A histidine on a strand of NleG8, a type III secretion effector from Escherichia, marked the middle of the binding site studied here. An arginine and a glutamate lay to one side of it, and a largely hydrophobic surface built from strand and helix lay to the other. The binder was a 64-residue minibinder with three helices. All structures and changes in binding were computed, by a model that judged predicted interfaces, and none was measured.

Target sequence: MPVILNFSNGITLTPREVDAVRHVARHNNPETIIAGERHLRVHHIPGLDGFQVEAIPGSLLDRFGDRRRTHRELALALETQLNGGRTFLQAVSAYIAEARANPQVPERPEHPMYSRISSCSFTVNPDDLKCGELHLTCPITLCVPGKGIFVRNASDSDICSLYDPDALKEMVHHNASHPFSREPLTPRMIVHKNDCYFNEEKQQFCVKSSSGEDTYL

Starting binder sequence: SDAEADAQLDRDLQLVADILARSLPGNSKRDTARVMRNTLLQLAAGKPKMMKRAREIVMDWLRQ

Predicted structure:
Amino acid sequence: MPVILNFSNGITLTPREVDAVRHVARHNNPETIIAGERHLRVHHIPGLDGFQVEAIPGSLLDRFGDRRRTHRELALALETQLNGGRTFLQAVSAYIAEARANPQVPERPEHPMYSRISSCSFTVNPDDLKCGELHLTCPITLCVPGKGIFVRNASDSDICSLYDPDALKEMVHHNASHPFSREPLTPRMIVHKNDCYFNEEKQQFCVKSSSGEDTYL
Amino acid sequence: SDAEADAQLDRDLQLVADILARSLPGNSKRDTARVMRNTLLQLAAGKPKMMKRAREIVMDWLRQ
């Protein structure tokens, strides 16, 4: 059902009108709003609970000059009101700044892999690991990471490799298979630093047993 | 440095693309790509290398 708004001098919506447009856009995403002769497409972005408004030209004349400019200004005005006084780009920029300042804030809703990755990540100190640099190279990035995380090479393996936690998060985001075993990645595959050691005989990181093995870390 | 700033912007572009891609219930793939392209190009504005990178991110996503 189209929402028709009467804008004579630009857009100033009542709080009720703002709530109505938000509601419709959330349920019929995207939704076209008609303001006089102007068509405005409202996109709801659930991950940010944010809104982007696109000016939809109705004729060729709407694509040029002052008509295009005023149409785009109208779209931005609606967008700003829907986002509580910010443009969509400002809302995105604030989200990035918050994510950068607080890396433990979930970027994705409550996926158990991300919590496990965050809790098991550690700062890599080469002096503490007592192994050659070759063994510190992340299989995804092919670089020695500043922060590391141990991941089993397969679900039934006591052999593990050092990964970059950010790269591992990207694999989880894309639902990628484990690079060695081709299995789905699971939280059980992630091993705490204190449960791993470098086995000089095997030249690999291994999960600790209760006795008898060399301990690194 | 310029390399560190570019790397951070690349990460920011990918983060935003991921957020926009997860907007499953409300957007067609074409609509999501259009929103993504507009947003990423604005974030990369003033840096032609990064604007090219932004376009690559959108195209890669469309081909998934």
């Amino acid at each position: 059902m189209p929402v028709i708004l009467n804008f004579s001098n630009g857009i100033t919506l009542t709080p009720r009108e703002v709530d109505a447009v938000r509601h419709v856009a959330r349920h019929n995403n995207p939704e076209t709003i008609i303001a006089g002769e102007r068509h405005l497409r409202v996109h709801h972005i659930p991950g940010l609970d944010g809104f982007q408004v696109e000016a939809i030209p109705g004729s060729l004349l709407d694509r040029f000059g002052d008509r295009r400019r005023t149409h785009r200004e109208l779209a931005l005005a609606l967008e700003t009101q829907l986002n509580g006084g910010r443009t969509f780009l400002q809302a995105v920029s604030a989200y990035i700044a918050e994510a950068r300042a607080n890396p433990q804030v979930p970027e994705r809703p409550e996926h158990p892999m991300y919590s496990r990755i965050s809790s098991c990540s550690f700062t890599v100190n080469p002096d503490d690991l007592k192994c050659g640099e070759l063994h510190l190279t992340c299989p995804i990035t092919l670089c020695v990471p500043g922060k590391g995380i141990f991941v089993r090479n397969a679900s039934d393996s006591d052999i593990c490799s050092l990964y970059d936690p950010d790269a591992l998060k990207e694999m989880v985001h894309h639902n990628a298979s484990h690079p060695f075993s081709r299995e789905p990645l699971t939280p059980r595959m992630i091993v705490h630093k204190n449960d791993c050691y470098f086995n000089e005989e095997k030249q690999q990181f291994c999960v600790k047993s209760s006795s008898g093995e060399d301990t690194y870390l | 440095s310029d390399a560190e700033a570019d790397a951070q912007l690349d990460r920011d572009l990918q983060l935003v693309a991921d957020i926009l891609a997860r907007s499953l219930p409300g957007n067609s793939k074409r609509d999501t790509a259009r929103v993504m392209r507009n947003t990423l190009l604005q974030l990369a504005a003033g840096k032609p290398k990064m604007m090219k990178r932004a376009r690559e991110i959108v195209m890669d996503w469309l081909r998934q």

In the starting complex, binder helix 1 laid V16, I19 and L20 across the hydrophobic surface, which included target I45, L48, F88, V92, Y95 and I96. Binder D12 and D18 formed salt bridges with target R100 and R108, respectively. On helix 2, binder V35 rested on the histidine, target H43, while binder T39 hydrogen-bonded to target Q52 and binder L43 lay against target L89, V92 and I96. Each variant was made from the best design so far, called the baseline, and was compared with it.

R34K, on binder helix 2, left predicted affinity about where it was. The arginine had formed a salt bridge with target E54 while sitting close to the like charge of target R41, and the lysine did the same. Keeping the positive charge presumably preserved both the attraction and the repulsion. The starting design remained the baseline.

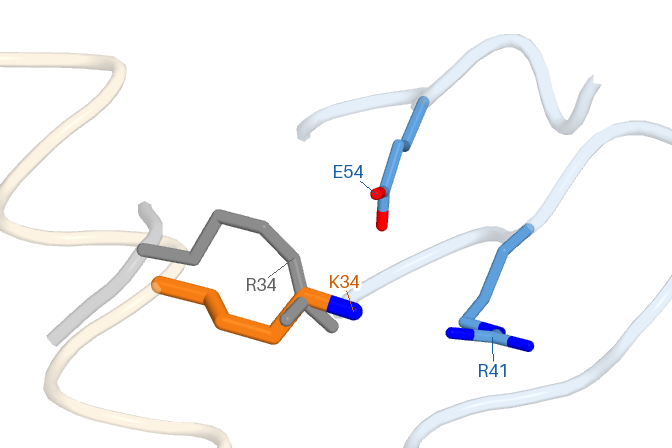
Binder substitution R34K, with the old side chain in gray, the new one in orange, and target R41 and E54 in blue. Dashes in these pictures mark polar contacts in a single prediction; the text follows the consensus of the predictions, so the two can differ.

I19F, on helix 1, came out far ahead in the prediction. The phenylalanine lay against the same target residues as the isoleucine had: G47, L48 and Y95. Elsewhere, binder L15 came into contact with target I96, and binder T39 with target V92. A glycine leaves room on a protein surface, and the larger, flatter ring probably filled the space beside G47 more completely, burying more nonpolar area against the leucine and tyrosine. The added contacts suggested that both helices also sat more snugly. The I19F variant became the baseline.

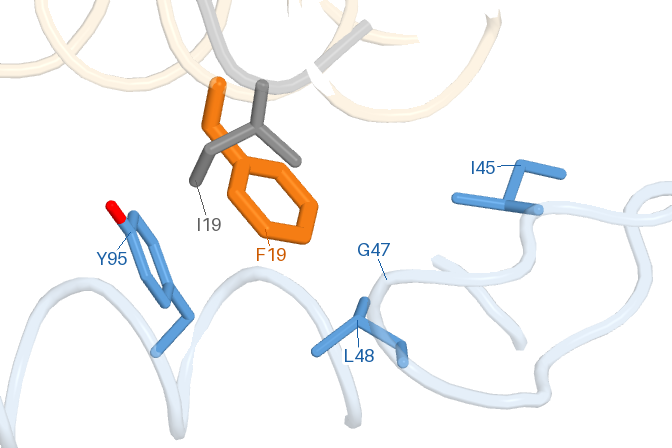
Binder substitution I19F among target I45, G47, L48 and Y95.

With R22K, also on helix 1, the prediction was essentially unchanged. In the baseline, the arginine made a hydrogen bond to target Y95, whereas the lysine found no lasting partner. That bond apparently contributed little, as is common where water can compete for the same polar groups. R22 was retained.

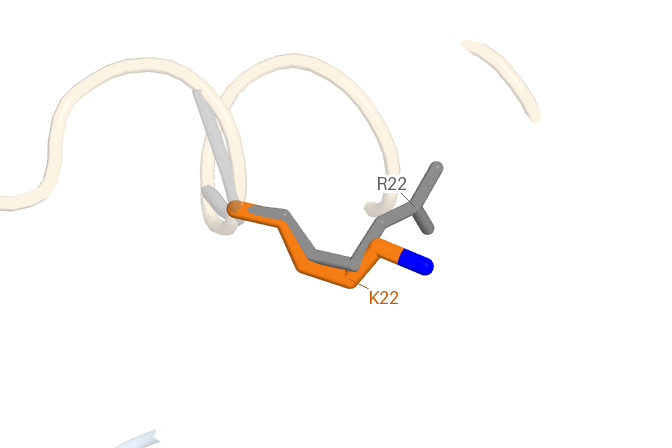
Binder substitution R22K, with the old binder superposed on the new pose and no target residue near enough to be drawn.

S23Q, one residue further along helix 1, increased predicted affinity. The serine had only grazed target I45, P46 and G47. The glutamine settled against I45 and formed a hydrogen bond with the backbone of G47. Its extra length likely served two purposes, supplying methylene groups to cover the isoleucine and carrying the amide out to the target's main chain. The contact between binder L15 and target I96 disappeared, but this did not cancel the gain. S23Q joined I19F in the baseline.

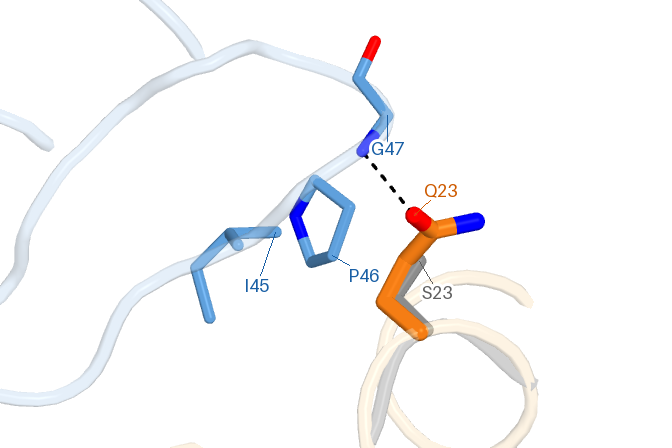
Binder substitution S23Q beside target I45, P46 and G47, with the old binder superposed on the new pose.

Q64A, at the binder's C-terminus, was expected neither to help nor to hurt. The glutamine had brushed target P187 and R188, and the alanine made no persistent contact. Chain ends tend to be mobile, so there was probably little to lose by shortening this side chain. The substitution was not carried forward.

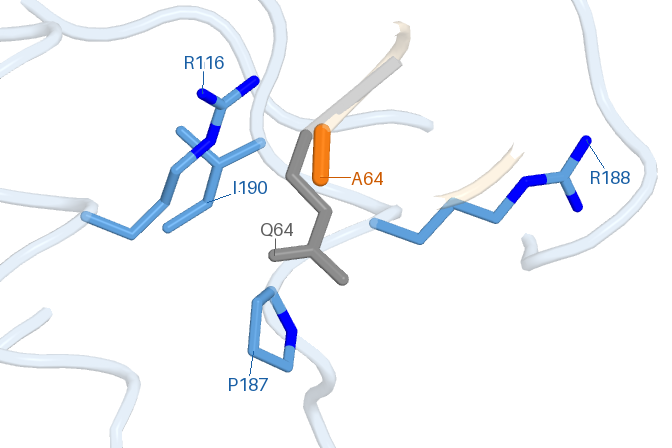
Binder substitution Q64A near target R116, P187, R188 and I190, with the old binder overlaid on the new pose.

D31E, on helix 2, came out level with the baseline in the prediction. Both acids formed a salt bridge with target R41 and leaned on target H43, although the binder's pose shifted with the glutamate. The interface seemed to absorb the extra methylene group without getting anything more from it. D31 stayed.

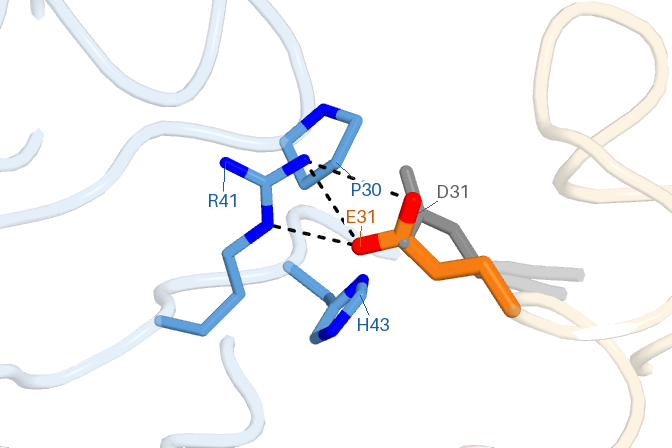
Binder substitution D31E with target P30, R41 and H43.

R63E, on helix 3, made no appreciable difference to predicted affinity. The arginine had been in glancing contact with target R188. The glutamate rested against that residue more fully, and the pose shifted. Reversing a positive charge next to a target arginine looks attractive on paper, but no salt bridge appeared, and the closer contact apparently counted for little. The baseline was kept.

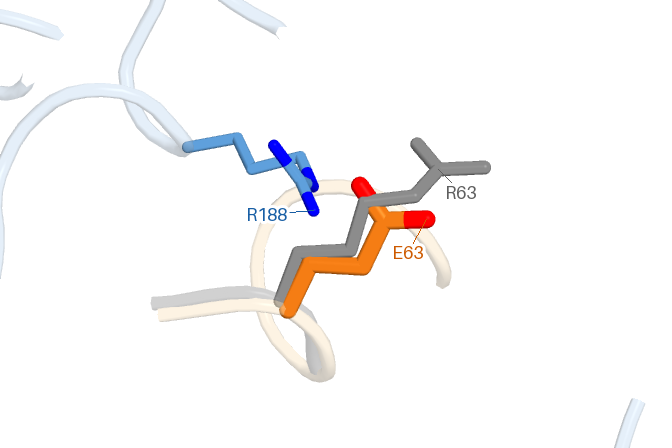
Binder substitution R63E next to target R188, with the old binder superposed on the new pose.

R63Y, at the same position, also left the prediction about even. The pose moved again, and the tyrosine lost the arginine's faint contact with target R188 without finding a stable replacement. Since basic, acidic and aromatic side chains all fared alike, position 63 seemed peripheral to the interface. It remained an arginine.

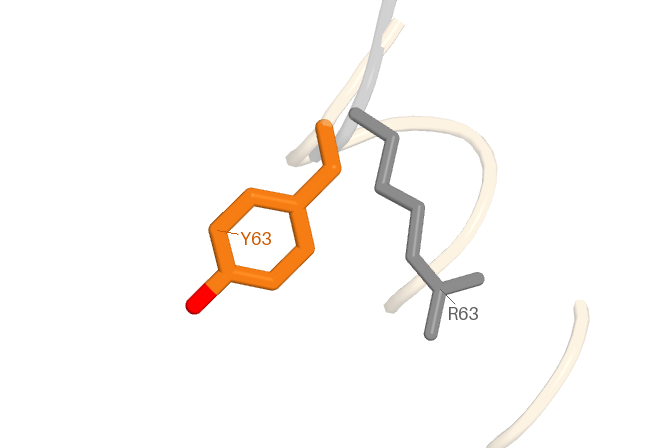
Binder substitution R63Y, with the old binder overlaid on the new pose and no target residue within drawing range.

For Q23N, back on helix 1, predicted affinity was lower. The asparagine gave up the glutamine's packing against target I45 and its hydrogen bond to the G47 backbone, and merely skimmed I45, P46 and G47, much as serine had. Asparagine has the same amide on a chain one methylene shorter, so reach was the likely requirement here. Binder L15 regained its contact with target I96, which did not make up the difference. The baseline kept Q23.

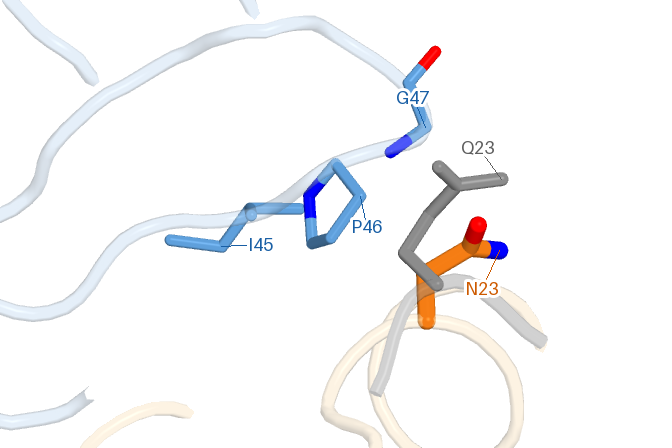
Binder substitution Q23N beside target I45, P46 and G47.

L41E, on helix 2, had no clear effect on predicted affinity. Neither the leucine nor the glutamate held a consistent contact with the target, which probably explains why so sharp a change in chemistry was tolerated. The variant was set aside.

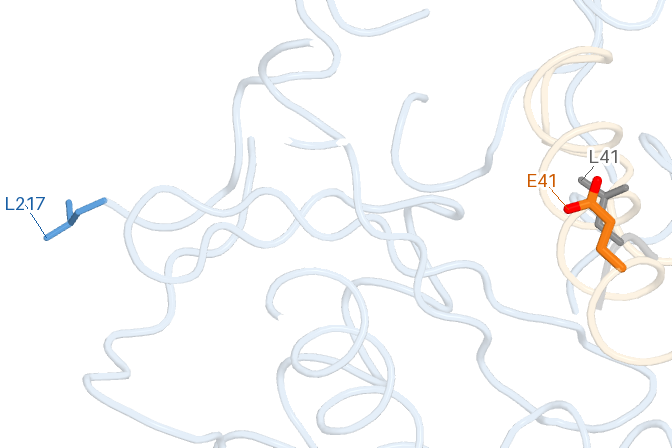
Binder substitution L41E with target L217.

After K29R, at the start of helix 2, predicted affinity held steady. The lysine had no regular partner, while the arginine reached target R116 and R188 and lay against them. Arginine side chains can stack, but they also share a charge, so any benefit from packing may have been offset by repulsion. K29 was retained.

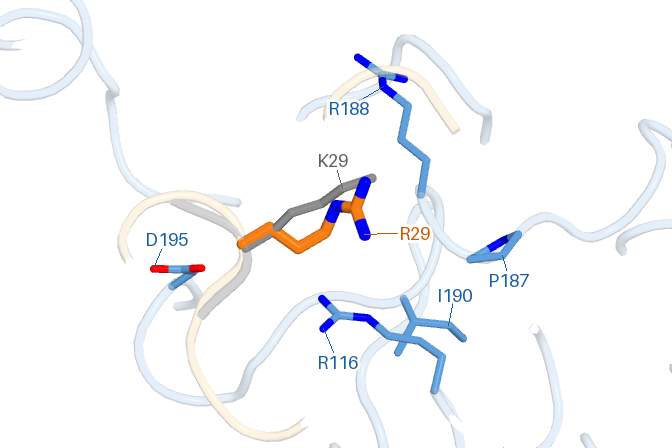
Binder substitution K29R near target R116, P187, R188, I190 and D195.

S28P, in the loop between helices 1 and 2, roughly tied with the baseline in the prediction. Neither residue engaged the target in a sustained way. Proline restricts the backbone and can stiffen a loop, but any such effect brought no evident advantage here. The serine stayed.

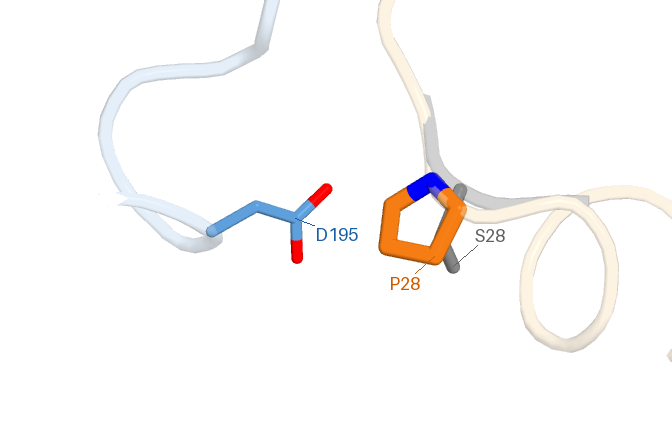
Binder substitution S28P near target D195, with the old binder superposed on the new pose.

Q42G, on helix 2, was expected to help. The glutamine had lain against target L89, and the glycine kept only a trace of that contact. The contacts alone did not explain the gain, and glycine usually makes a helix less stable. One possibility was that removing a polar side chain from beside the leucine relieved some crowding, but no other replacement was tried there to test this. Q42G entered the baseline alongside I19F and S23Q.

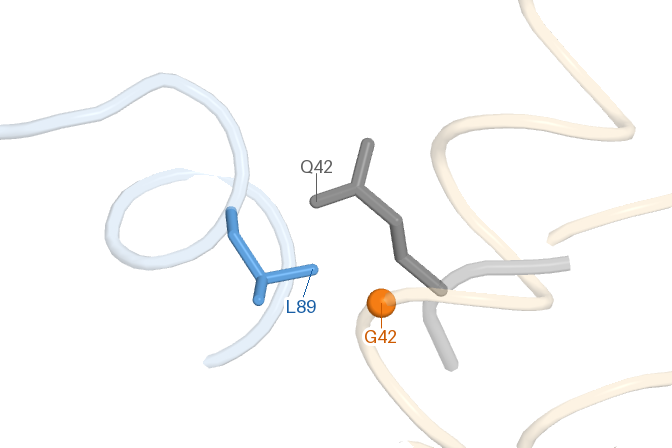
Binder substitution Q42G facing target L89.

R34S, on helix 2, gave about the same predicted affinity as this new baseline. The serine exchanged the arginine's salt bridge with target E54 for a hydrogen bond to the same residue, and the pose shifted. It also removed the positive charge from beside target R41. Weaker attraction and relief from repulsion may have cancelled, which would fit the similar results for arginine, lysine and serine. R34 was kept.

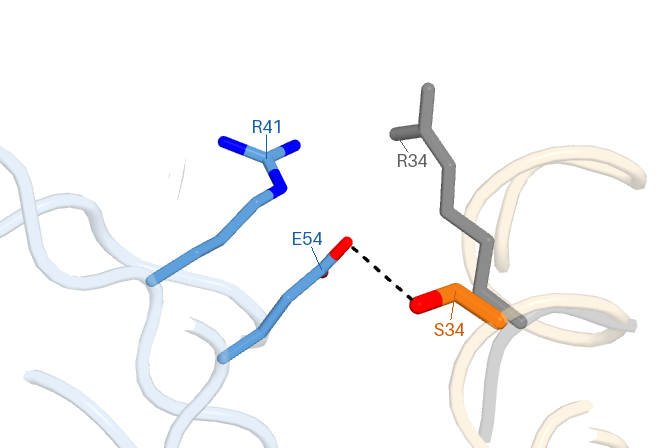
Binder substitution R34S with target R41 and E54.

V35F, the next position on helix 2, came out far behind in the prediction. The valine had rested on target H43, and the phenylalanine spread across H43, I45, Q52 and F88. Meanwhile binder T39 lost its hydrogen bond to target Q52, and binder D31 lost both its salt bridge with target R41 and its contact with H43. The ring was probably too bulky for this spot, touching more of the target while disturbing the fit of its neighbors. V35 remained in the baseline.

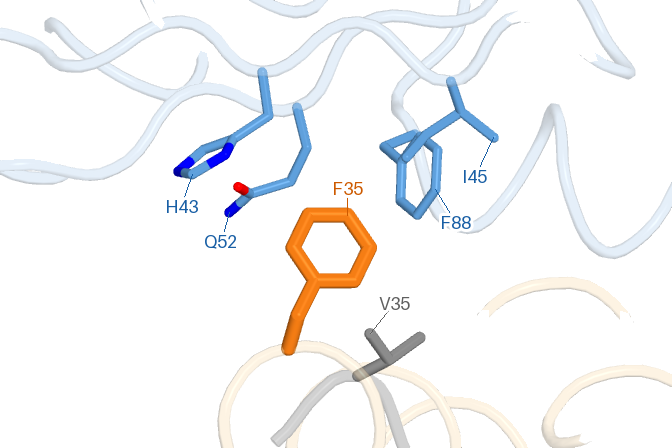
Binder substitution V35F among target H43, I45, Q52 and F88.

S28P, now made on the baseline containing G42, again left predicted affinity largely unaltered. This loop position had no durable target contact before or after the change. Binder D31 nevertheless lost its salt bridge with target R41 and its contact with target H43. Their loss at no evident cost suggested that the large penalty for V35F arose elsewhere, perhaps from crowding or from the broken hydrogen bond to target Q52. The proline was not adopted.

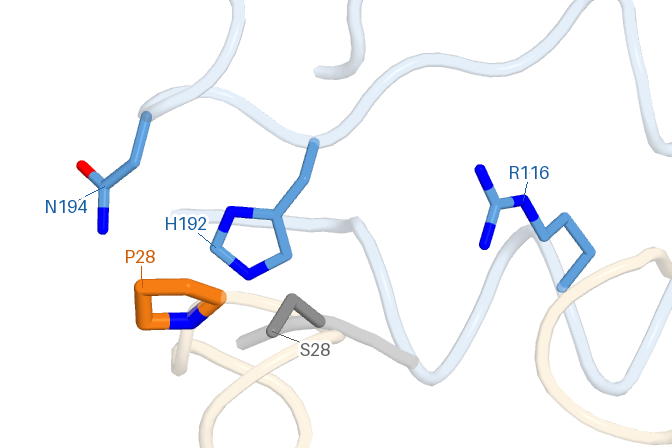
Binder substitution S28P near target R116, H192 and N194.

The best design overall carried I19F, S23Q and Q42G. Its predicted affinity was far higher than that of the starting binder, and its interface was modelled with confidence.

Final binder sequence: SDAEADAQLDRDLQLVADFLARQLPGNSKRDTARVMRNTLLGLAAGKPKMMKRAREIVMDWLRQ

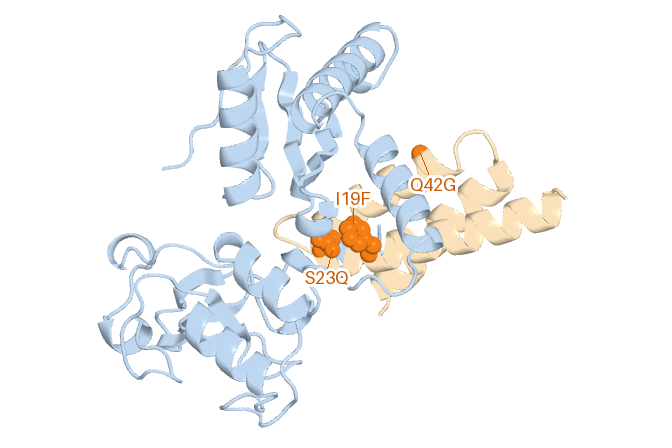
The whole final complex, with the target in pale blue, the binder in pale orange, and the substitutions I19F, S23Q and Q42G as orange spheres.

Against NleG8, the predictions favored a binder that covered the hydrophobic surface with side chains sized to each spot. On helix 1, that meant an aromatic ring at position 19, lying against target I45, G47, L48 and Y95, and a glutamine at position 23, long enough to cover I45 and bond to the G47 backbone. On helix 2, they preferred a compact valine at position 35 over target H43, and glycine rather than glutamine at position 42 beside target L89. Binder L15, V16 and L43 completed the nonpolar cover in the final model, and binder T39 bonded to target Q52, although none of these was varied.

Salt bridges surrounded that core, pairing binder D12 with target R100, binder R30 with target D214, binder D31 with target R41, and binder R34 with target E54. Where tested, these positions were permissive: either acid served at 31, and arginine, lysine or serine at 34. The substitutions tried at binder positions 22, 28, 29, 41, 63 and 64 offered no clear predicted gain. The choices to avoid, according to the predictions, were the smaller isoleucine at 19, a side chain too short to reach the target backbone at 23, and a bulky ring at 35.